Minibinder substitutions against a Tn5 transposase dimerisation domain-containing protein

A tryptophan sat at the heart of the target site, touched from two helices of an 83-residue minibinder. The target was a transposase Tn5 dimerisation domain-containing protein from Alphaproteobacteria. Nothing was measured in the lab: every structure and outcome was a computed prediction.

Target sequence: MIAIFCLISWRIFWLTMANRTAPAEPPRCALTKLEISLLDHIVKDREPCSQKTLSHYLVKIARLGGYLARASDPPPGNTVMWRGMTRLTDITLGAVTMANICG

Starting binder: SKEEIERKASFFSLFQKIFEKIMEIASGNSSPSTIRELREAAEELQELMEEAEEEGEEEGSPVNVLATNQAEGQLNFVRRLLQ

Predicted structure:
């Protein structure tokens, strides 16, 4: 079992638990500043949002993974969260790599 | 390397311990010893992150990025929980 799969699993598990416990809290309680910034750039809000809570950003992660987020849809499942988190991880690595090159 | 393997194992051990202590508190078991153990685990995790940075681990390593993101997330959660 490779460490990357384990770490992605921990990320998803942790975010899911934090969201169940504190969905209305600021997203920094479980997400890094970089992750929040990347999600805001890549996954645009459909409507203006006055509350950028942890649950708001978990929906963005799920949307990155293919979650449609229609009003009648159930909460995001494991498949879209896994895809979304994997994609966010790749994007984060790219951002970190570029920052390190520029120094 | 041996140090890299040990660091990964330490991260996973602390992730698990912190989660378990948070679940104890969430279930109503907020005894002084549970809170102390949570604080100690969080301090160990902070030190582990600092050691990883000081040892000059491979720049842009996926494992380092993911471990650091998880660790930072847990530490921020613990900080807010224990206020």
């Amino acid at each position: 079992m490779i460490a990357i799969f384990c770490l992605i699993s921990w990320r998803i598990f942790w975010l899911t638990m934090a969201n169940r416990t504190a969905p209305a809290e600021p997203p920094r309680c479980a997400l890094t500043k970089l992750e929040i910034s990347l999600l805001d750039h890549i996954v645009k809000d459909r409507e203006p949002c006055s509350q950028k809570t942890l649950s708001h950003y978990l929906v963005k992660i799920a949307r990155l993974g293919g979650y449609l987020a229609r009003a009648s849809d159930p909460p995001p499942g494991n498949t879209v969260m896994w895809r979304g988190m994997t994609r966010l991880t790749d994007i984060t690595l790219g951002a970190v790599t570029m920052a390190n090159i520029c120094g | 390397s041996k140090e890299e393997i040990e660091r990964k194992a330490s991260f996973f051990s602390l992730f698990q311990k912190i989660f378990e202590k948070i679940m104890e508190i969430a279930s109503g078991n907020s005894s002084p010893s549970t809170i102390r153990e949570l604080r100690e685990a969080a301090e160990e995790l902070q030190e582990l992150m600092e050691e990883a940075e000081e040892e000059g681990e491979e720049e842009g390593s996926p494992v380092n990025v993911l471990a650091t993101n998880q660790a930072e997330g847990q530490l921020n959660f613990v900080r807010r929980l224990l206020q």

That tryptophan, W14, shared a largely hydrophobic target helix with L7, W10 and M17. Every substitution was made in the binder, on the best design so far, called the template.

Mutant 1. F15→I/F19→Y altered two rings on helix 1. Both had touched target W10, and F19 also met target F13, W14 and M17. The pair was expected to weaken binding greatly. No reliable complex emerged, so neither the smaller side chain nor the added hydroxyl could be singled out.

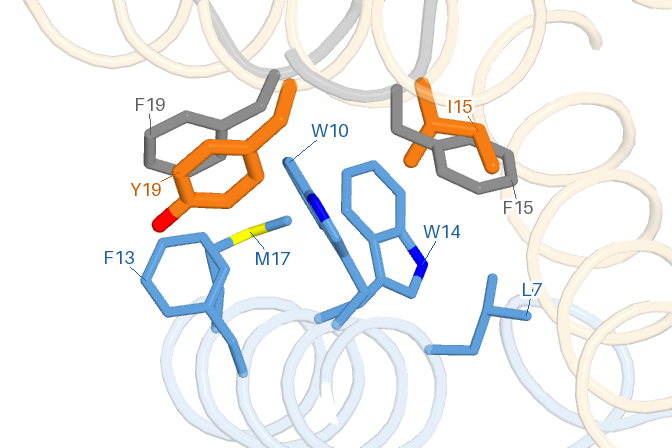
F15→I/F19→Y, overlaid on the template's pose near target W10, F13, W14 and M17, with old side chains gray, new ones orange and target residues blue. The close-ups each come from a single predicted structure, whose polar contacts are dashed; the description keeps to bonds found in a majority of the models.

Mutant 2. Q74→Y/F77→Y changed two helix 3 residues lying against target W14. F77 also touched target A18 and shared a backbone hydrogen bond with target C29. Predicted direction of binding: sharply downward. The binder could not be placed with confidence; a new ring at 74 may have crowded the tryptophan.

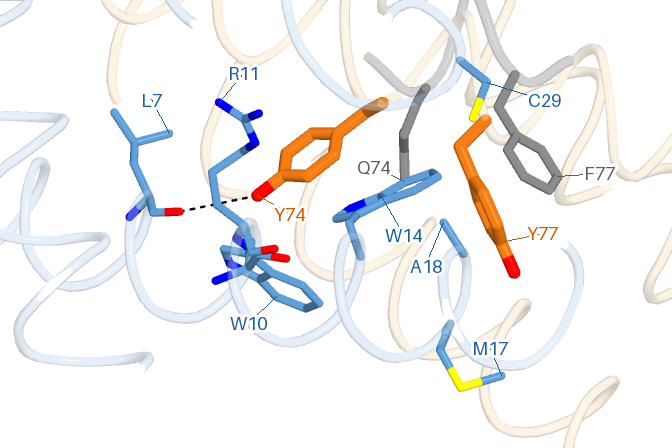
Q74→Y/F77→Y beside target W14, A18 and C29.

Mutant 3. E59→V/G73→Q replaced a helix 2 glutamate that grazed target N100 and a helix 3 glycine that grazed target W14, C29 and A30. In this binder, the pair severely impaired predicted binding. The pose was unresolved, but glutamine may have been too long for the space above the glycine.

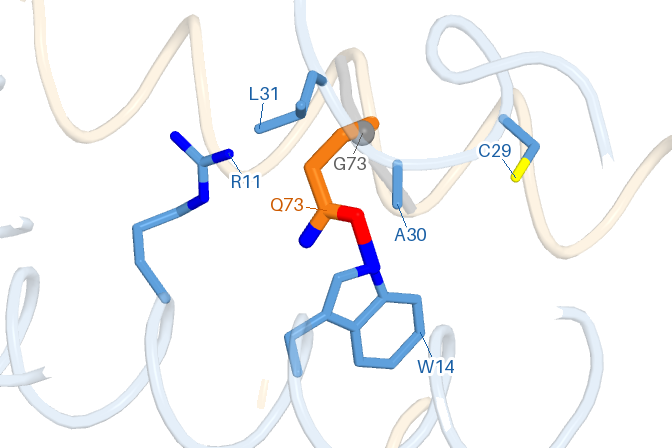
G73→Q among target W14, C29, A30 and L31.

Mutant 4. N69→D/F77→V changed a helix 3 asparagine that touched target T32 and hydrogen-bonded to target E35, along with the ring on target W14 and A18. The substitutions greatly reduced predicted affinity, leaving no dependable pose. Charge repulsion from E35 and loss of the ring were both plausible causes.

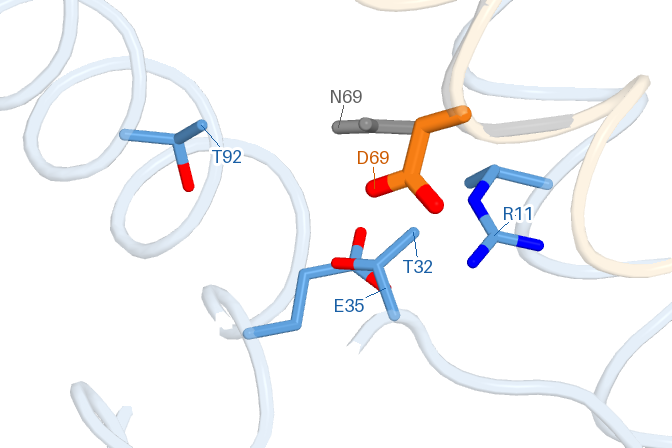
N69→D, overlaid on the template's pose near target R11, T32 and E35.

Mutant 5. A26→R/F77→Y changed a helix 1 alanine with no steady target contact and, again, the ring on target W14 and A18. Relative to the template, the modelled interaction was stronger, and this mutant became the template. R26 reached target T21, while Y77 kept the old contacts, added target M17 and hydrogen-bonded to T21. Either substitution could have supplied the gain. Tyrosine's fit here suggested that Q74→Y had been the problem in mutant 2.

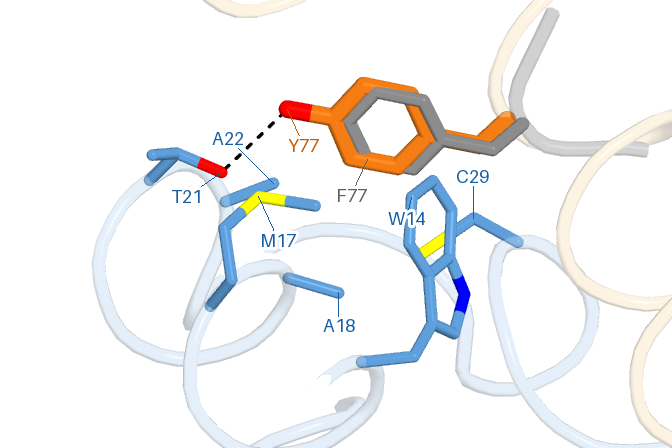
F77→Y with target W14, M17, A18, T21 and C29.

Mutant 6. N69→A removed the amide that touched target T32 and hydrogen-bonded to target E35. It was expected to improve binding and was carried forward. A69 rested against target R11, while binder Q70 lost its hydrogen bond to that arginine. The contacts did not readily explain the gain; perhaps the asparagine's bond had not repaid the cost of burying a polar group.

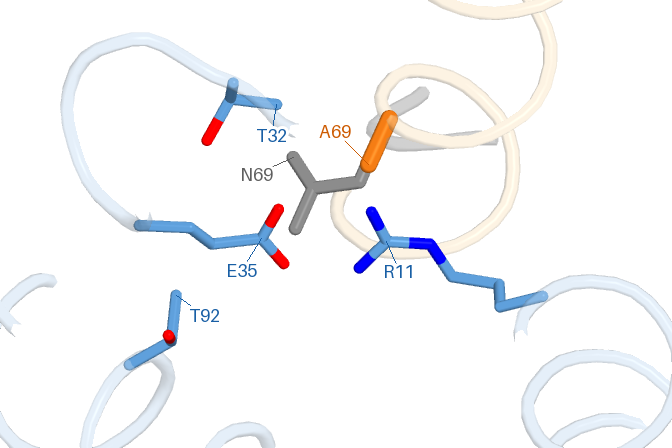
N69→A near target R11, T32 and E35.

Mutant 7. F12→T/E72→Y replaced a helix 1 ring covering target C6, L7 and W10 and a helix 3 glutamate salt-bridged to target R28. The computed direction for binding was downward. T12 only brushed target W10, and Y72 lay on target T32 without the salt bridge. Lost hydrophobic cover, lost charge pairing or both probably accounted for it.

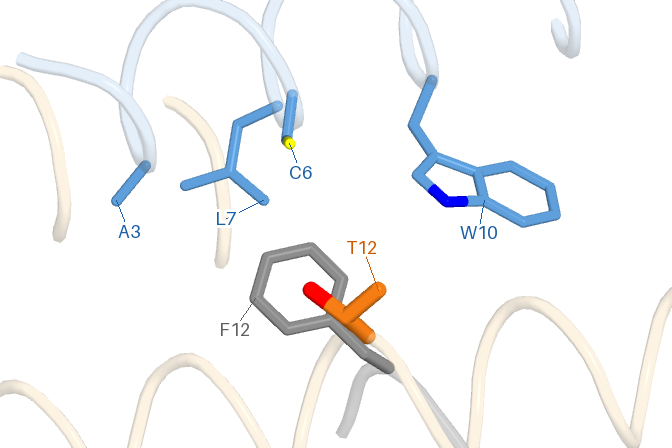
F12→T facing target A3, C6, L7 and W10.

Mutant 8. R26→L exchanged the arginine resting on target T21 for a shorter, nonpolar side chain. Introduced into the template, it impaired predicted binding. Leucine still touched T21, so the contacts offered little explanation. Arginine's reach and polar tip may have better suited the threonine at this edge of the site.

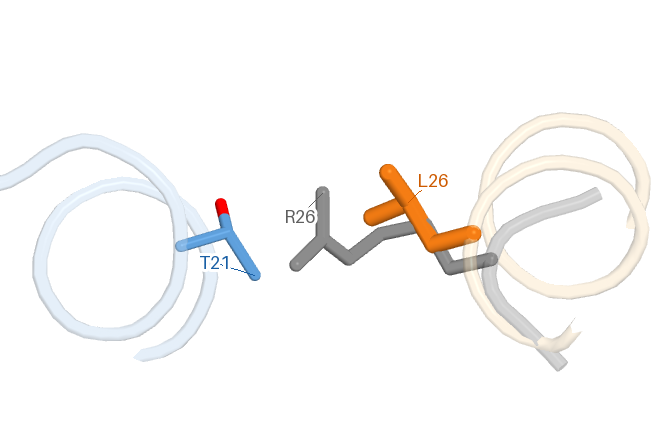
R26→L next to target T21.

Mutant 9. F19→G/Y77→I removed two rings, the first on target W10, F13 and M17, the second on target W14, A18 and C29 with a hydrogen bond to T21. The substitutions reduced predicted affinity drastically. No trustworthy pose remained, presumably because so much aromatic packing was gone, though glycine could also have destabilised helix 1.

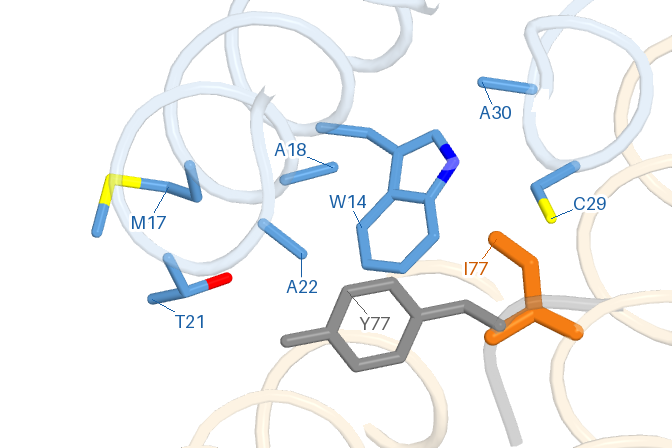
Y77→I with target W14, A18, T21 and C29.

Mutant 10. L66→I/R80→T altered opposite ends of helix 3. L66 had touched target I4, L7 and T89, and R80 had paired with target E25 and leaned on P26. The modelled interaction was about as strong as the template's, and the template stayed. I66 kept the leucine's partners and added target R11; T80 touched E25 without a salt bridge. That bridge seemed dispensable, unless the two changes offset each other.

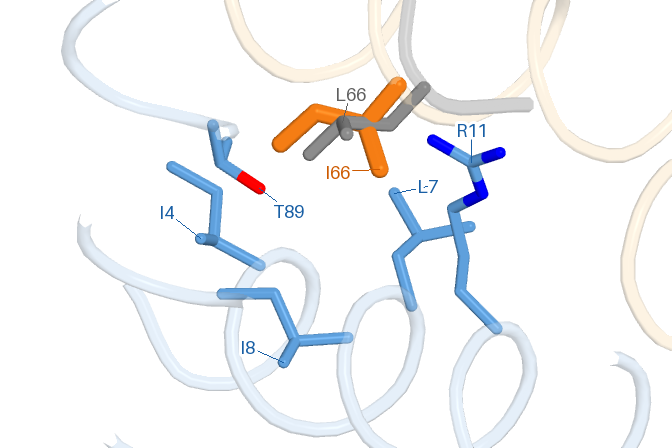
L66→I among target I4, L7, R11 and T89.

Mutant 11. Q70→D/Q74→M replaced two helix 3 glutamines against target W14, the first also touching target R11. The pair was expected to weaken binding greatly, and no credible arrangement was found. Neutral amides may have suited the tryptophan's surroundings better, but the two effects could not be separated.

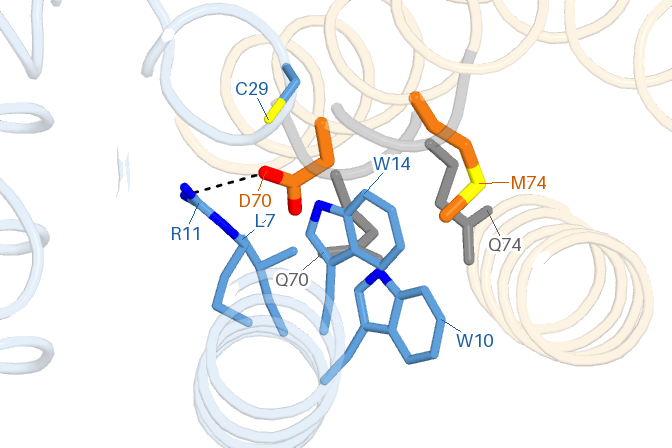
Q70→D/Q74→M beside target W10, R11 and W14.

Mutant 12. L66→N put an amide where leucine had met target I4, L7 and T89. Predicted shift in binding: essentially none, so the template was retained. N66 still touched target L7 and hydrogen-bonded to target R11 and T89. At this border between hydrophobic and polar surface, the new bonds may have compensated for lost packing.

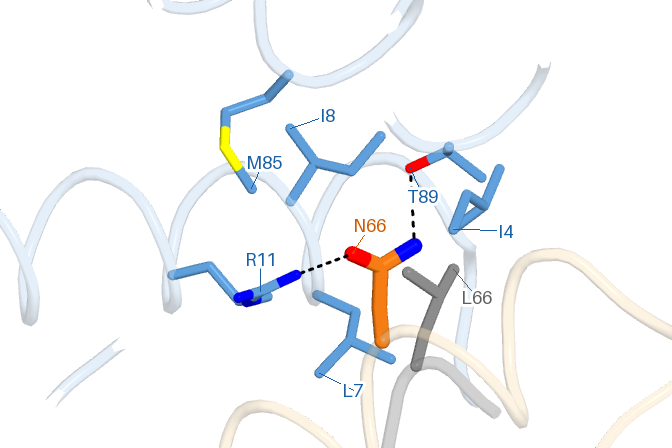
L66→N with target I4, L7, R11 and T89.

Mutant 13. A67→M lengthened a small helix 3 residue sitting on target L7. In this binder, it impaired computed binding. M67 found no partner beyond L7, and binder M23 shifted from target M17 to T21. The extra bulk may have nudged the helices out of their preferred fit.

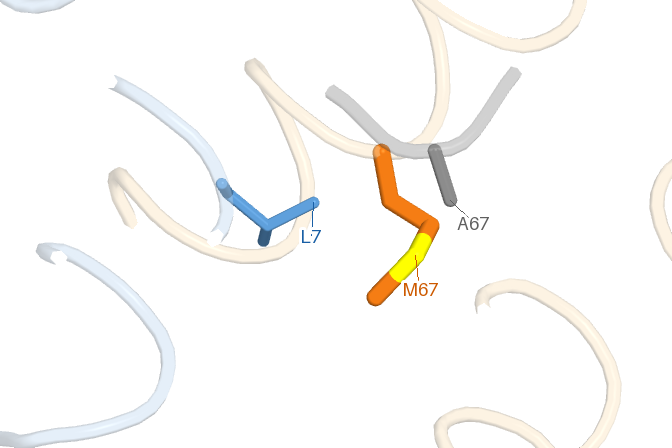
A67→M against target L7.

Mutant 14. F19→M/A67→L changed the ring on target W10, F13 and M17 and the alanine on target L7. The substitutions lowered predicted affinity. M19 touched target W10, F13 and W14 but not M17, and L67 still met only L7. Bulk at 67 was again a likely cost, possibly compounded by the missing ring.

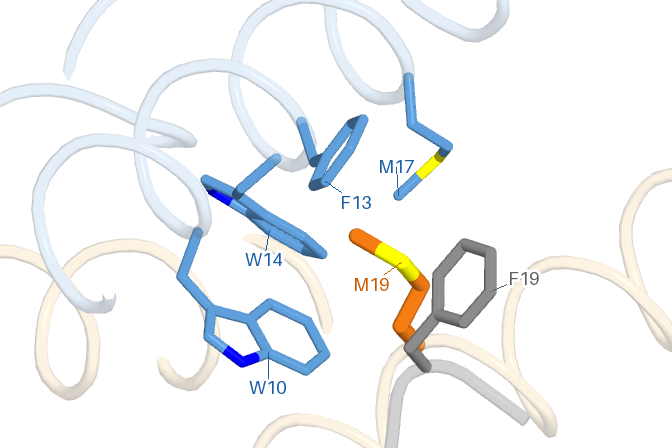
F19→M among target W10, F13, W14 and M17.

Mutant 15. I22→M/A67→E replaced a helix 1 isoleucine on target W14 and the alanine on target L7. Compared with the template, the modelled interaction was weaker. Both new residues kept those partners, but binder Y77 lost its contact with target A18 and its hydrogen bond to T21. A larger, charged residue against leucine was a plausible cause, though M22 could have contributed.

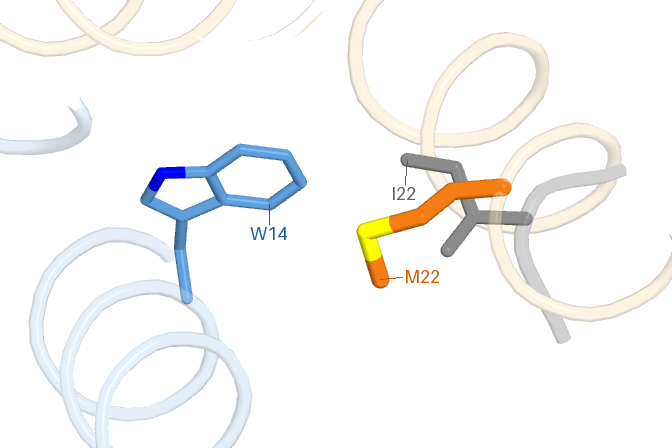
I22→M beside target W14.

Mutant 16. E59→T/G73→V changed a glutamate with no steady target contact and the glycine that skimmed target W14, R28, C29 and A30. The pair was expected to improve binding, and the mutant became the template. T59 made no lasting contact, whereas V73 nestled against target W14, A30 and L31. Although its effect was not isolated, compact valine probably filled a hollow that had not suited the longer, polar glutamine of mutant 3.

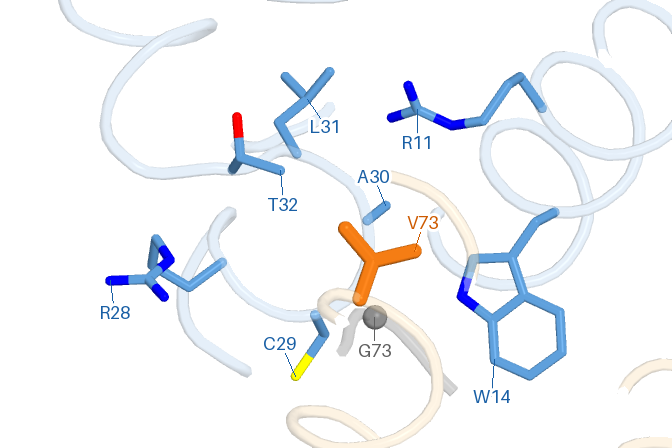
G73→V among target W14, A30 and L31.

Mutant 17. F15→L/Y77→Q replaced a ring on target W10 and the tyrosine that spanned target W14, M17, A18, A22 and C29 and hydrogen-bonded to T21. Predicted binding moved steeply downward. L15 still touched W10, but Q77 kept only W14 and C29, and binder N76 lost its hydrogen bond to the backbone of target R28. The shrunken footprint at 77 seemed the likelier cause, though L15 was not tested alone.

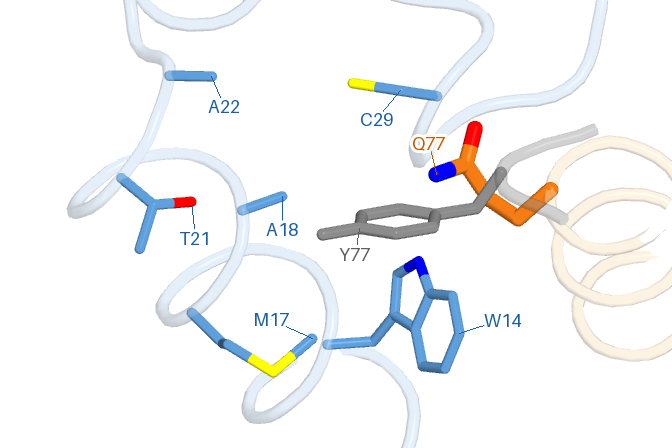
Y77→Q with target W14, M17, A18, T21, A22 and C29.

Mutant 18. Q70→E placed a charge where glutamine had touched target W10, R11 and W14 and hydrogen-bonded to R11. Introduced alone, it severely impaired predicted binding. E70 formed a salt bridge with R11 and a hydrogen bond to W10, but no longer touched W14. Stripping water from a carboxylate beside the tryptophans probably cost more than those bonds returned, which would also fit the aspartate in mutant 11.

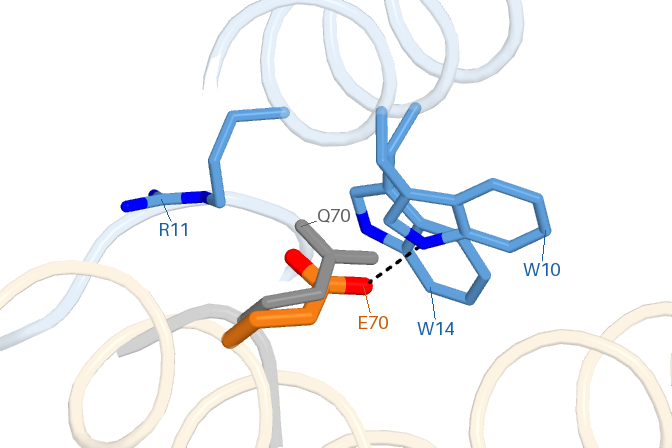
Q70→E beside target W10, R11 and W14.

The best design overall was mutant 16, carrying A26→R/E59→T/N69→A/G73→V/F77→Y. It was predicted to bind far better than the starting binder, with a confidently modelled interface.

Final binder: SKEEIERKASFFSLFQKIFEKIMEIRSGNSSPSTIRELREAAEELQELMEEAEEEGEETGSPVNVLATAQAEVQLNYVRRLLQ

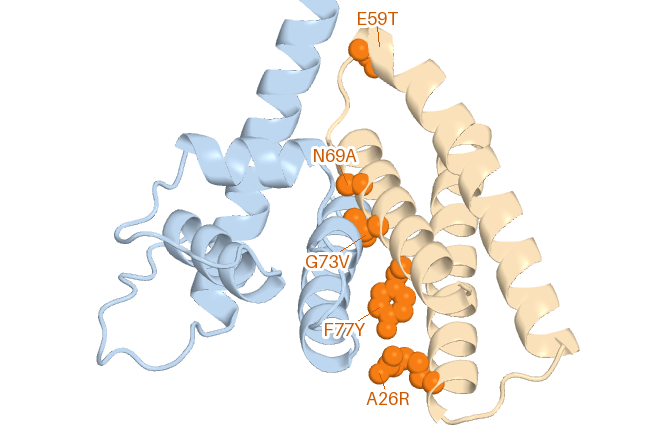
The whole final complex, with the target pale blue, the binder pale orange and side chains that differ from the start as orange spheres.

The predictions favored a binder that covered the target's W10 and W14 helix with aromatic rings: F12, F15 and F19 from helix 1, and Y77, whose hydroxyl could reach target T21, from helix 3. Every mutant lacking one of these rings fared worse, although each carried a second substitution. Between the rings, the preference was for compact, nonpolar side chains at binder positions 67, 69 and 73 (alanine, alanine and valine), and for neutral glutamine at 70 and, less certainly, 74.

Toward the edges, the predictions favored arginine over leucine at binder position 26, and possibly E72 opposite target R28. Position 66 accepted either hydrophobic or hydrogen-bonding side chains, and R80 appeared replaceable. The changes to avoid in the binder were removal of the rings, extra bulk at 67, probably a long polar residue at 73 or a ring at 74, and an acid at 70, even with target R11 available for a salt bridge.